# Nanobody substitutions against a HicB-like antitoxin domain

The surface covered by this binder is a helical face of the target, lined with acidic side chains around a greasy strip, together with the edge of a neighboring strand and the loop that leads into it. The target is a bacterial HicB-like antitoxin domain of a toxin-antitoxin system; HicB antitoxins neutralize the HicA toxins they are paired with. The binder is a nanobody, numbered here sequentially along the chain rather than by an antibody scheme. Structures and outcomes alike were computed, and no experiment has yet tested any of them.

Target sequence: MKNNSKQIYNYTVILEKEADGGYHAFCPVLKGCHSQGDSFEEAIENITEAIELYIESLRADNQSIPKEDLIVKPLSILA

Starting nanobody: DVQLVESGGGLVQPGGSLRLSCAASESFSKTRPAAWYRQGPGEQRELVAVIFTGDFIKYADSVKGRFTISRDNAKNMVYLLMSNLRPEDTAVYYCNRKRGSPWGQGTQVTVSS

The predicted pose of the binder on its target:
């Protein structure tokens, strides 16, 4: 019997405002995992779906699912 | 929500080719991945190919080198070109943008020796 238990994966996503409105979103540790939305909430929903599909594609390709080893540090620079 | 309709399935001999099409009812182009899944007899539905924003592409190991996913955002179309088909590729093929969305009727591909 095939074991299909689900796991929780924690990934950081970055949203960038676009010039025409809306947001581009991506997951830094999953190369190529990008999405877009017309609102913040839509962009979050869309990148969540993209991450789920990305993980599913990694399993379908018999690849390990990357663990996030990422630090995000805002810096304040006087210039 | 976007409605997706699969077409292009049929009966084909081993080694043959087919191109599946997935038509969206409205603009699909804004930044969602598109995916093809398949379900063979007595099997669970499995991911076959996915195309992400910026045309980053991933394939299941079982179809690498034989299948090509592509899309035409101007026409709201996603394609799956299947080459060198094997009996094991026999399945109903579905396109979707996420596993949780309603599935369409799919399109049957039968590879018969």

On the target, the greasy strip includes A50, L53 and L58, with Y54 beside it, and the acidic residues around it include E42, E49, E52, E56 and D61. The strand edge runs through H34, S35 and Q36, next to the loop residues K31, G32 and C33. In the starting model, the binder's P33, A35 and V50 lay against the target's L53, and its F52 against Y54. Charge pairs linked the binder's K30 to D38, K98 to E49, R99 to E56 and K64 to D61. Each candidate below changed the best design so far.

1. With F52I + R99N installed, the candidate was predicted to prove an inferior binder, and the starting design was kept. F52 sits in CDR2 and R99 in CDR3. F52 had rested against the target's Y54; I52 kept that contact and added A50 and L53. R99 had formed a salt bridge with E56, whereas N99 lay against E49 and made a hydrogen bond to E52 through its own backbone. The pair gave up an aromatic ring and a positive charge, either of which might have mattered, and the result cannot be assigned to one substitution.

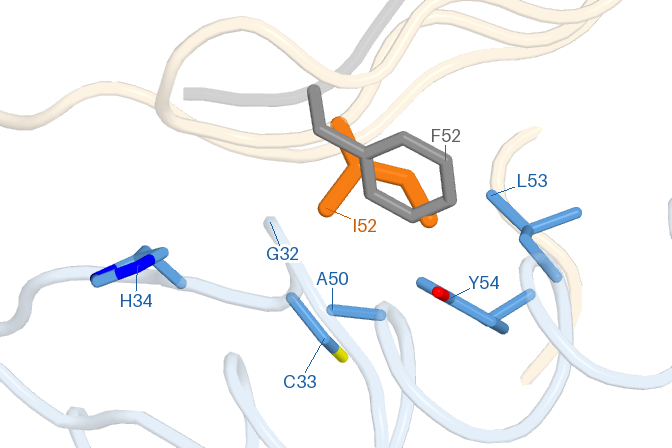
Close-up of F52I near the target's G32, C33, H34, A50, L53 and Y54, with the old side chain in gray, the new one in orange and target residues in blue. The close-ups each come from a single predicted structure, whose polar contacts are dashed; some don't hold up in repeat predictions, and the text doesn't count them.

2. When P33Q was introduced, the predicted verdict for binding was improvement, so it was carried forward. Residue 33 is in CDR1, over the greasy strip. Proline had touched the target's A50 and L53, and glutamine touched the same two. Elsewhere, the binder's T53 lost its hydrogen bond to the backbone of H34. These contacts do not account for the gain. One possibility is that a polar side chain simply suits a spot where greasy and polar target residues meet.

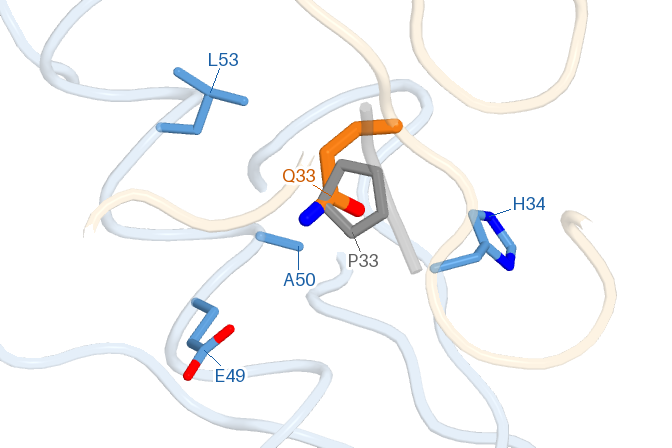
Close-up of P33Q near the target's H34, E49, A50 and L53.

3. Relative to the best design so far, R99L was predicted to leave the association with the target about the same, and it was not kept. The CDR3 arginine had touched the target's E52, L53 and E56 and paired its charge with E56. Leucine cannot make a salt bridge, and only the contact with E52 remained. The modelled pairing with E56 therefore seems to have been worth little overall.

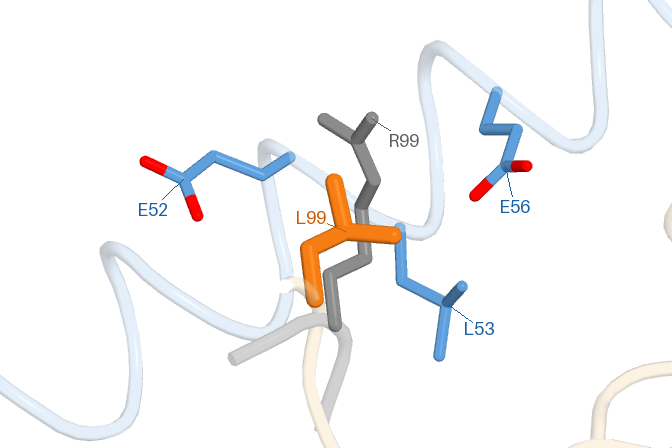
Close-up of R99L near the target's E52, L53 and E56.

4. With V50L installed, the candidate was predicted to prove a roughly equivalent binder, and V50 stayed. This CDR2 residue faces the target's L53, and both side chains rested there. Around it, R32 gained a hydrogen bond to N46 and F52 a contact with C33, while L47 lost E56 and A60. Swapping one greasy side chain for a slightly larger one probably preserved the character of the contact.

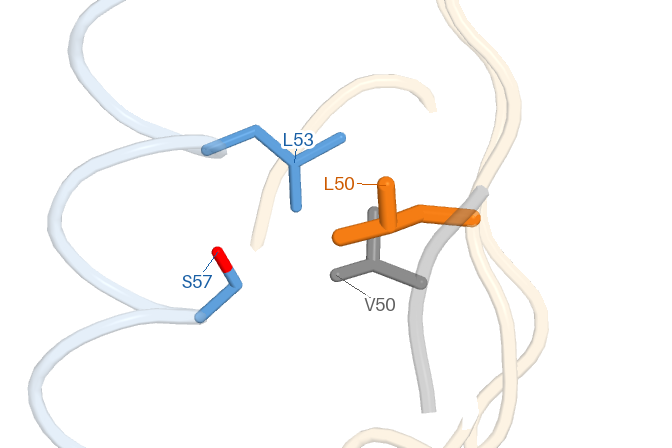
Close-up of V50L near the target's L53 and S57.

5. When R32K was introduced, the predicted verdict for binding was essentially no change, and the arginine was retained. Position 32, in CDR1, lies by the strand edge. Arginine had rested against the target's H34 and S35, and lysine did the same. Both side chains are long and positively charged, which likely explains why the exchange made so little difference.

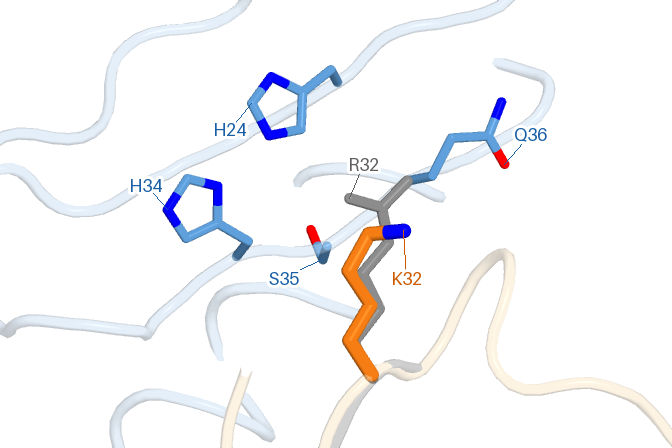
Close-up of R32K near the target's H24, H34, S35 and Q36.

6. Relative to the best design so far, R99K was predicted not to alter the association with the target appreciably, and it was set aside. Arginine had paired with the target's E56 and touched E52 and L53. Lysine carries the same charge but settled into no lasting contact with the target. Since the prediction hardly moved, this edge of the interface appears tolerant of lost contacts.

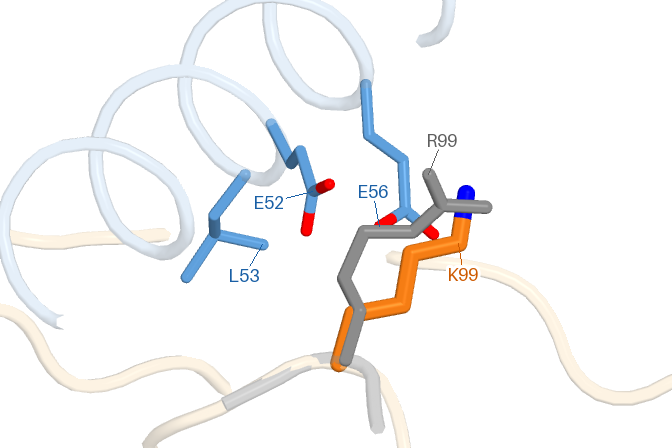
Close-up of R99K near the target's E52, L53 and E56.

7. With T53Y installed, the candidate was predicted to prove a superior binder, and it became the best design so far. T53, in CDR2, had lain against the target's G32 and H34, with a backbone-to-backbone hydrogen bond to G32. Y53 gave up G32 and spread over H24, H34, S35 and Q36. Nearby, T31 gained backbone hydrogen bonds to S35 and Q36, and R32 gained one to N46. The likeliest reason is size: a large aromatic side chain covers more of the strand than threonine can.

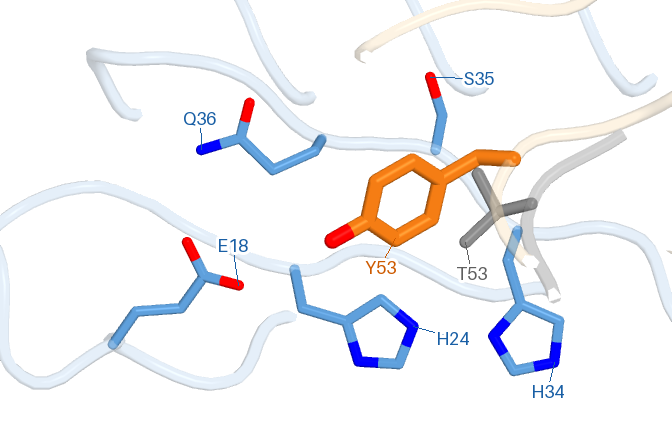
Close-up of T53Y, with the old binder laid onto the new pose, near the target's E18, H24, H34, S35 and Q36.

8. When Y59S was introduced, the predicted verdict for binding was little or no change, and tyrosine was kept. Y59 lies at the end of CDR2, at the margin of the interface. It had only a faint contact with the target's D61, and so did serine. The neighboring K58 picked up a contact with Y54. A side chain with so little to do at the interface could plausibly be shortened without consequence.

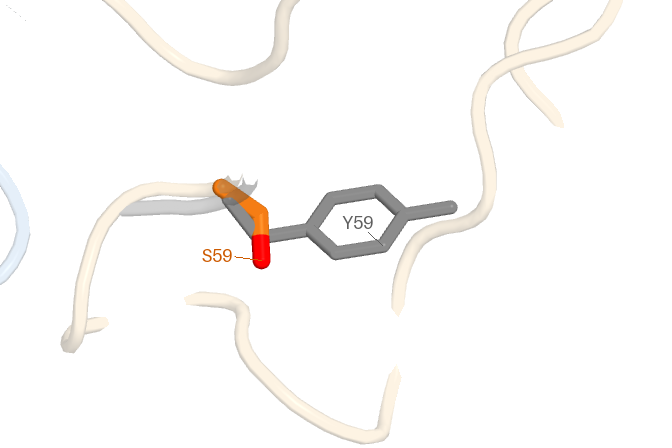
Close-up of Y59S, with no target residue close enough to be drawn.

9. Relative to the best design so far, R99T was predicted to leave the association with the target about the same, and it was not adopted. Arginine's salt bridge with the target's E56 gave way to a hydrogen bond from threonine to the same residue. K58 gained Y54, while L47 lost L53 and T31 lost its backbone hydrogen bond with Q36. A small polar side chain seems to serve here about as well as a charged one.

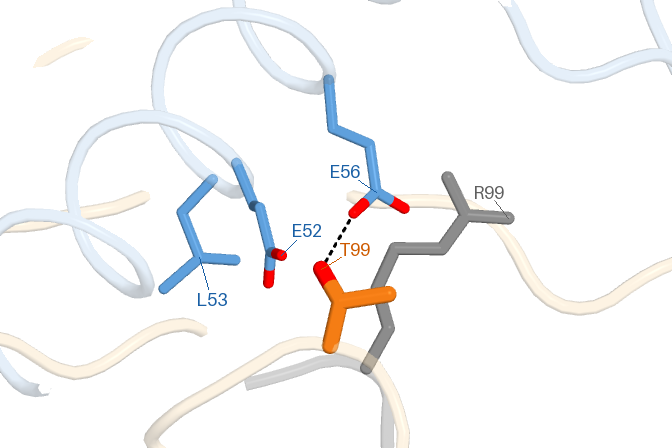
Close-up of R99T near the target's E52, L53 and E56.

10. With R99S installed, the candidate was predicted to prove a roughly equivalent binder, and R99 remained. Serine, smaller still, also exchanged the salt bridge with the target's E56 for a hydrogen bond to it. As with threonine, the polar link to E56 survived without the charge, and the prediction barely responded.

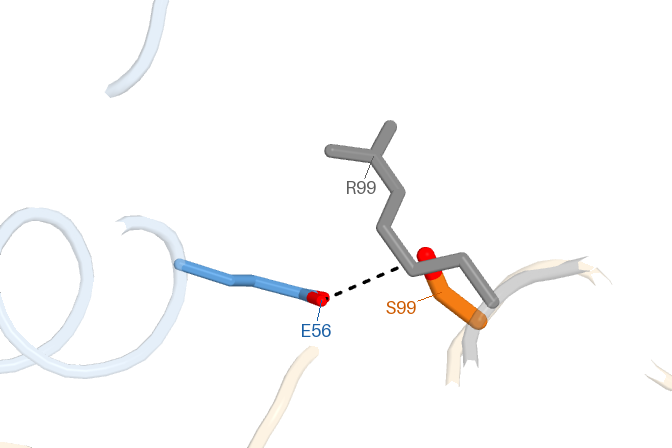
Close-up of R99S near the target's E56.

11. When K58R + K98A was introduced, the predicted verdict for binding was improvement, and both substitutions were carried forward. In CDR2, K58 had rested against the target's S57; R58 touched Y54, S57 and L58, with a hydrogen bond to S57 and a salt bridge with D61. In CDR3, K98 had paired with E49, and A98 kept contact with E49 but lost the charge. Q33 also gained a hydrogen bond to E49. The new arginine contacts may have outweighed the lost lysine pairing, but the two substitutions were not separated.

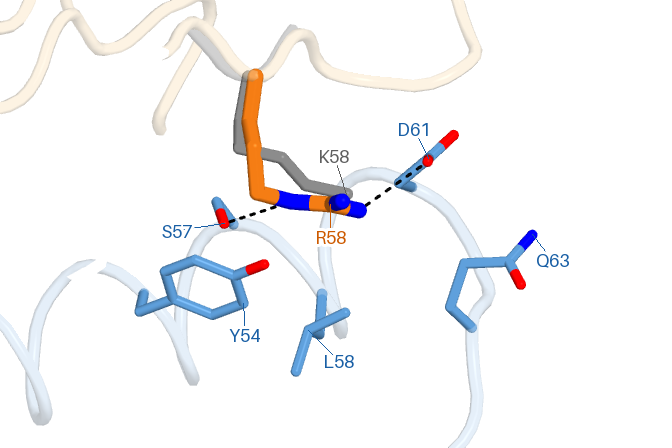
Close-up of K58R near the target's Y54, S57, L58, D61 and Q63.

12. Relative to the best design so far, T31I was predicted to strengthen the association with the target, and it was carried forward. T31, in CDR1, had touched the target's Q36 and made backbone hydrogen bonds to S35 and Q36. I31 held no lasting contact with the target at all. Next to it, R32 left N46 for Q36 and formed a salt bridge with D38, while Q33 lost its hydrogen bond to E49. The contacts do not clearly explain why the exchange helped.

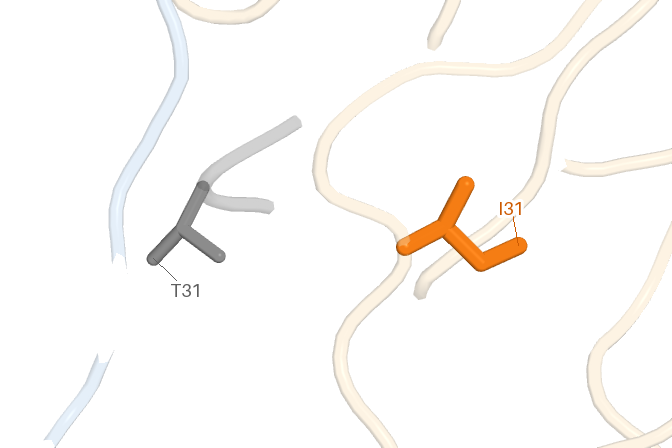
Close-up of T31I, with the old binder laid onto the new pose and no target residue close enough to be drawn.

13. With F52I installed, the candidate was predicted to prove an inferior binder, and phenylalanine was kept. F52 had lain against the target's C33, A50, L53 and Y54; I52 reached only A50 and Y54. Q33 gained hydrogen bonds to N46 and E49, but Y53 lost H24 and its backbone hydrogen bond with H34. The flat aromatic ring probably suits this greasy spot beside Y54 better than the smaller, branched isoleucine.

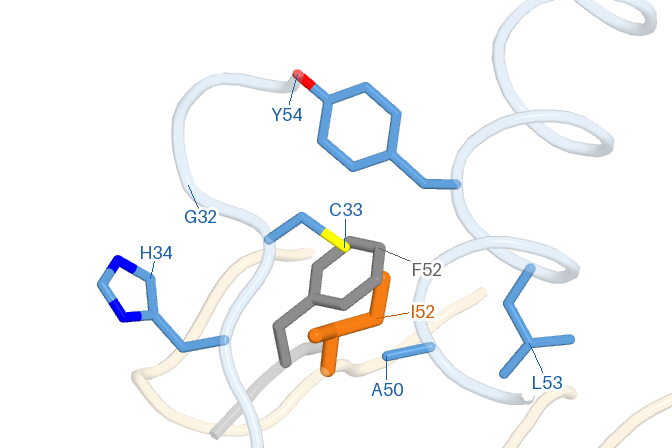
Close-up of F52I near the target's G32, C33, H34, A50, L53 and Y54.

14. When Q33Y was introduced, the predicted verdict for binding was impairment, and glutamine stayed. Q33 had touched the target's A50 and L53 while making hydrogen bonds to S35 and to the backbone of N46. Y33 kept only L53. R99 gained a salt bridge with E52, yet F52 lost C33 and A98 lost E49. The loss of glutamine's polar links to the target is the likely cost.

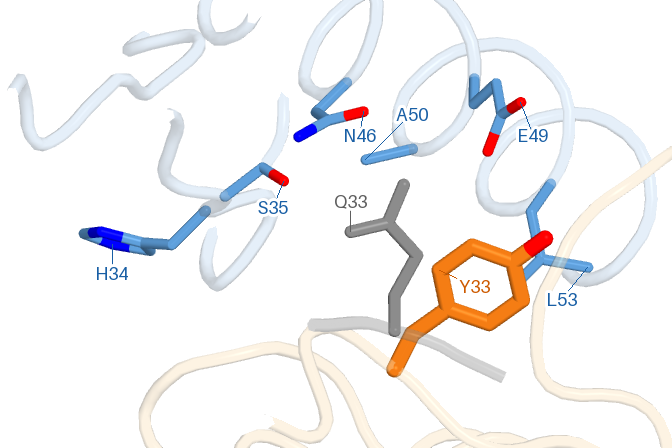
Close-up of Q33Y near the target's H34, S35, N46, E49, A50 and L53.

15. Relative to the best design so far, R32T was predicted to leave the association with the target about the same, and it was not carried forward. R32 had bonded to the target's Q36 and paired with both D38 and E42. Threonine made only slight contact with S35, Q36 and N46. K30 gained a hydrogen bond to Q36 and R97 one to N46, which may have compensated for some of the loss.

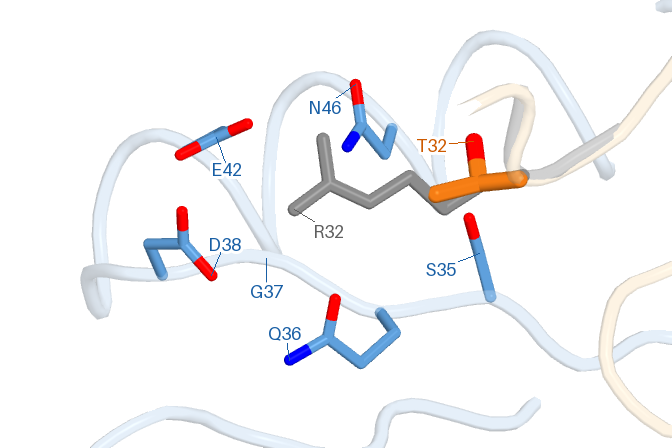
Close-up of R32T near the target's S35, Q36, G37, D38, E42 and N46.

16. With F56A installed, the candidate was predicted to prove a roughly equivalent binder, and F56 was kept. This CDR2 phenylalanine had rested against the target's K31, G32 and Y54, and alanine touched only G32. R97 gained a hydrogen bond to N46. Despite its size, the ring seems to have added little here.

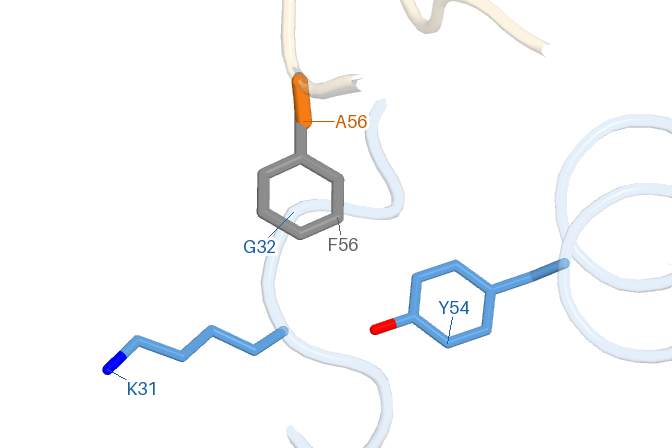
Close-up of F56A near the target's K31, G32 and Y54.

17. When Y59V was introduced, the predicted verdict for binding was no real change, and Y59 remained. Tyrosine had brushed the target's S57 and D61, and valine brushed only D61. With so little contact at stake, a smaller, greasy side chain was probably as acceptable as the original.

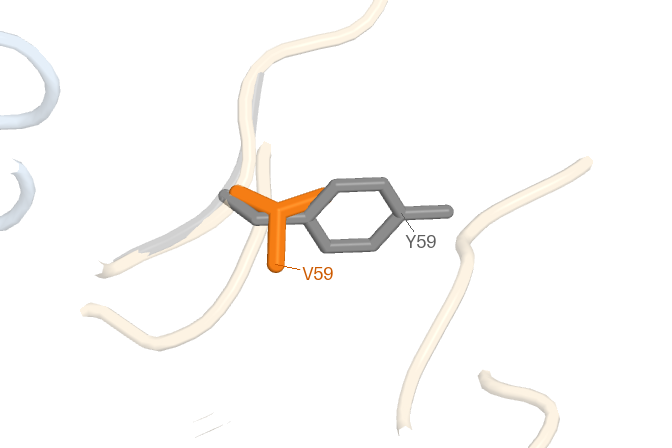
Close-up of Y59V, with no target residue close enough to be drawn.

18. Relative to the best design so far, Y53W was predicted not to alter the association with the target noticeably, and tyrosine was retained. Both side chains lay against the target's H34, S35 and Q36, and both residues kept the backbone hydrogen bond with H34; only the contact with H24 was lost. One large aromatic side chain apparently stands in well for another.

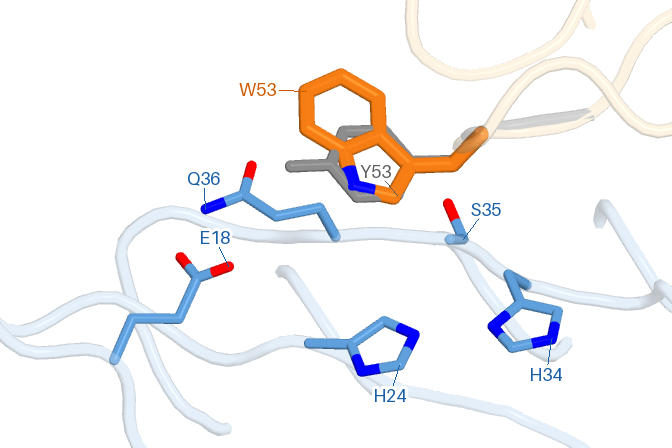
Close-up of Y53W near the target's E18, H24, H34, S35 and Q36.

19. With Q33P installed, the candidate was predicted to prove a far inferior binder, and it was rejected. Glutamine's hydrogen bonds to the target's S35 and to the backbone of N46 disappeared, as did its contact with A50, leaving proline against L53. R32 also gave up Q36 and D38 and paired with E49 instead. Proline's side chain cannot form hydrogen bonds, which probably contributed to the large loss.

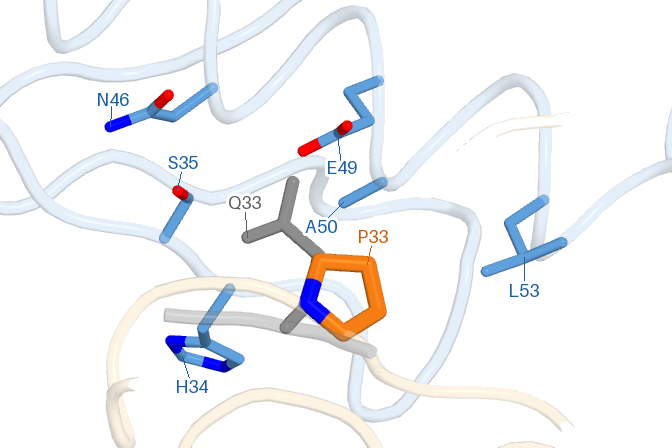
Close-up of Q33P near the target's H34, S35, N46, E49, A50 and L53.

The overall best was therefore the design carrying P33Q + T53Y + K58R + K98A + T31I, predicted to bind far better than the starting nanobody.

Final nanobody: DVQLVESGGGLVQPGGSLRLSCAASESFSKIRQAAWYRQGPGEQRELVAVIFYGDFIRYADSVKGRFTISRDNAKNMVYLLMSNLRPEDTAVYYCNRARGSPWGQGTQVTVSS

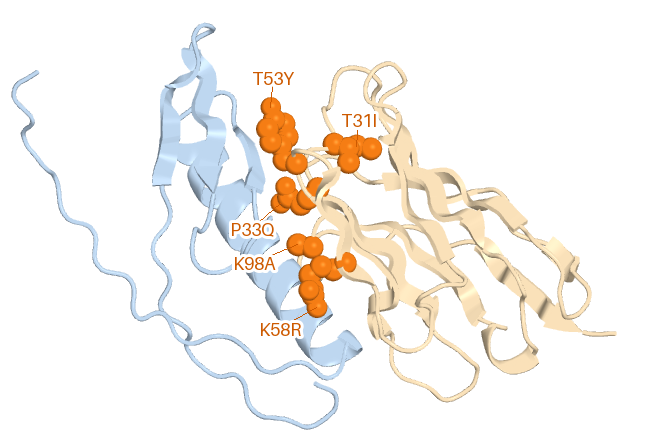
The whole final complex, with the target in pale blue, the binder in pale orange and the side chains that differ from the start shown as orange spheres.

What this target wants from a binder, as far as the predictions show, is a polar side chain in the middle of CDR1 and aromatic ones in CDR2. At position 33 they favor glutamine, which can touch the target's A50 and L53 and still form hydrogen bonds; proline and tyrosine both fared worse there. At position 52 they favor phenylalanine near L53 and Y54. Isoleucine was worse alone, and also worse alongside R99N. At position 53 they favor a large aromatic, tyrosine or tryptophan, against the strand edge around H34 to Q36.

Other lessons are less certain. Arginine at 58, reaching S57 and D61, looks favorable, but it was tried only together with K98A. Isoleucine at 31 was favored without a clear reason in the contacts. The greasy contact of position 50 with L53 accepted either valine or leucine.

Positions 32, 56, 59 and 99 seem forgiving. At 99, leucine, lysine, threonine and serine all left the prediction about the same, so a salt bridge with E56 appears dispensable; asparagine was never tried there alone. A visible contact, even a charged one, is thus no guarantee of predicted benefit. The acidic helix also suggests caution about adding negative charge to the binder, although no candidate tested that. Above all, the predictions advise against giving up the glutamine at 33 or the aromatic ring at 52.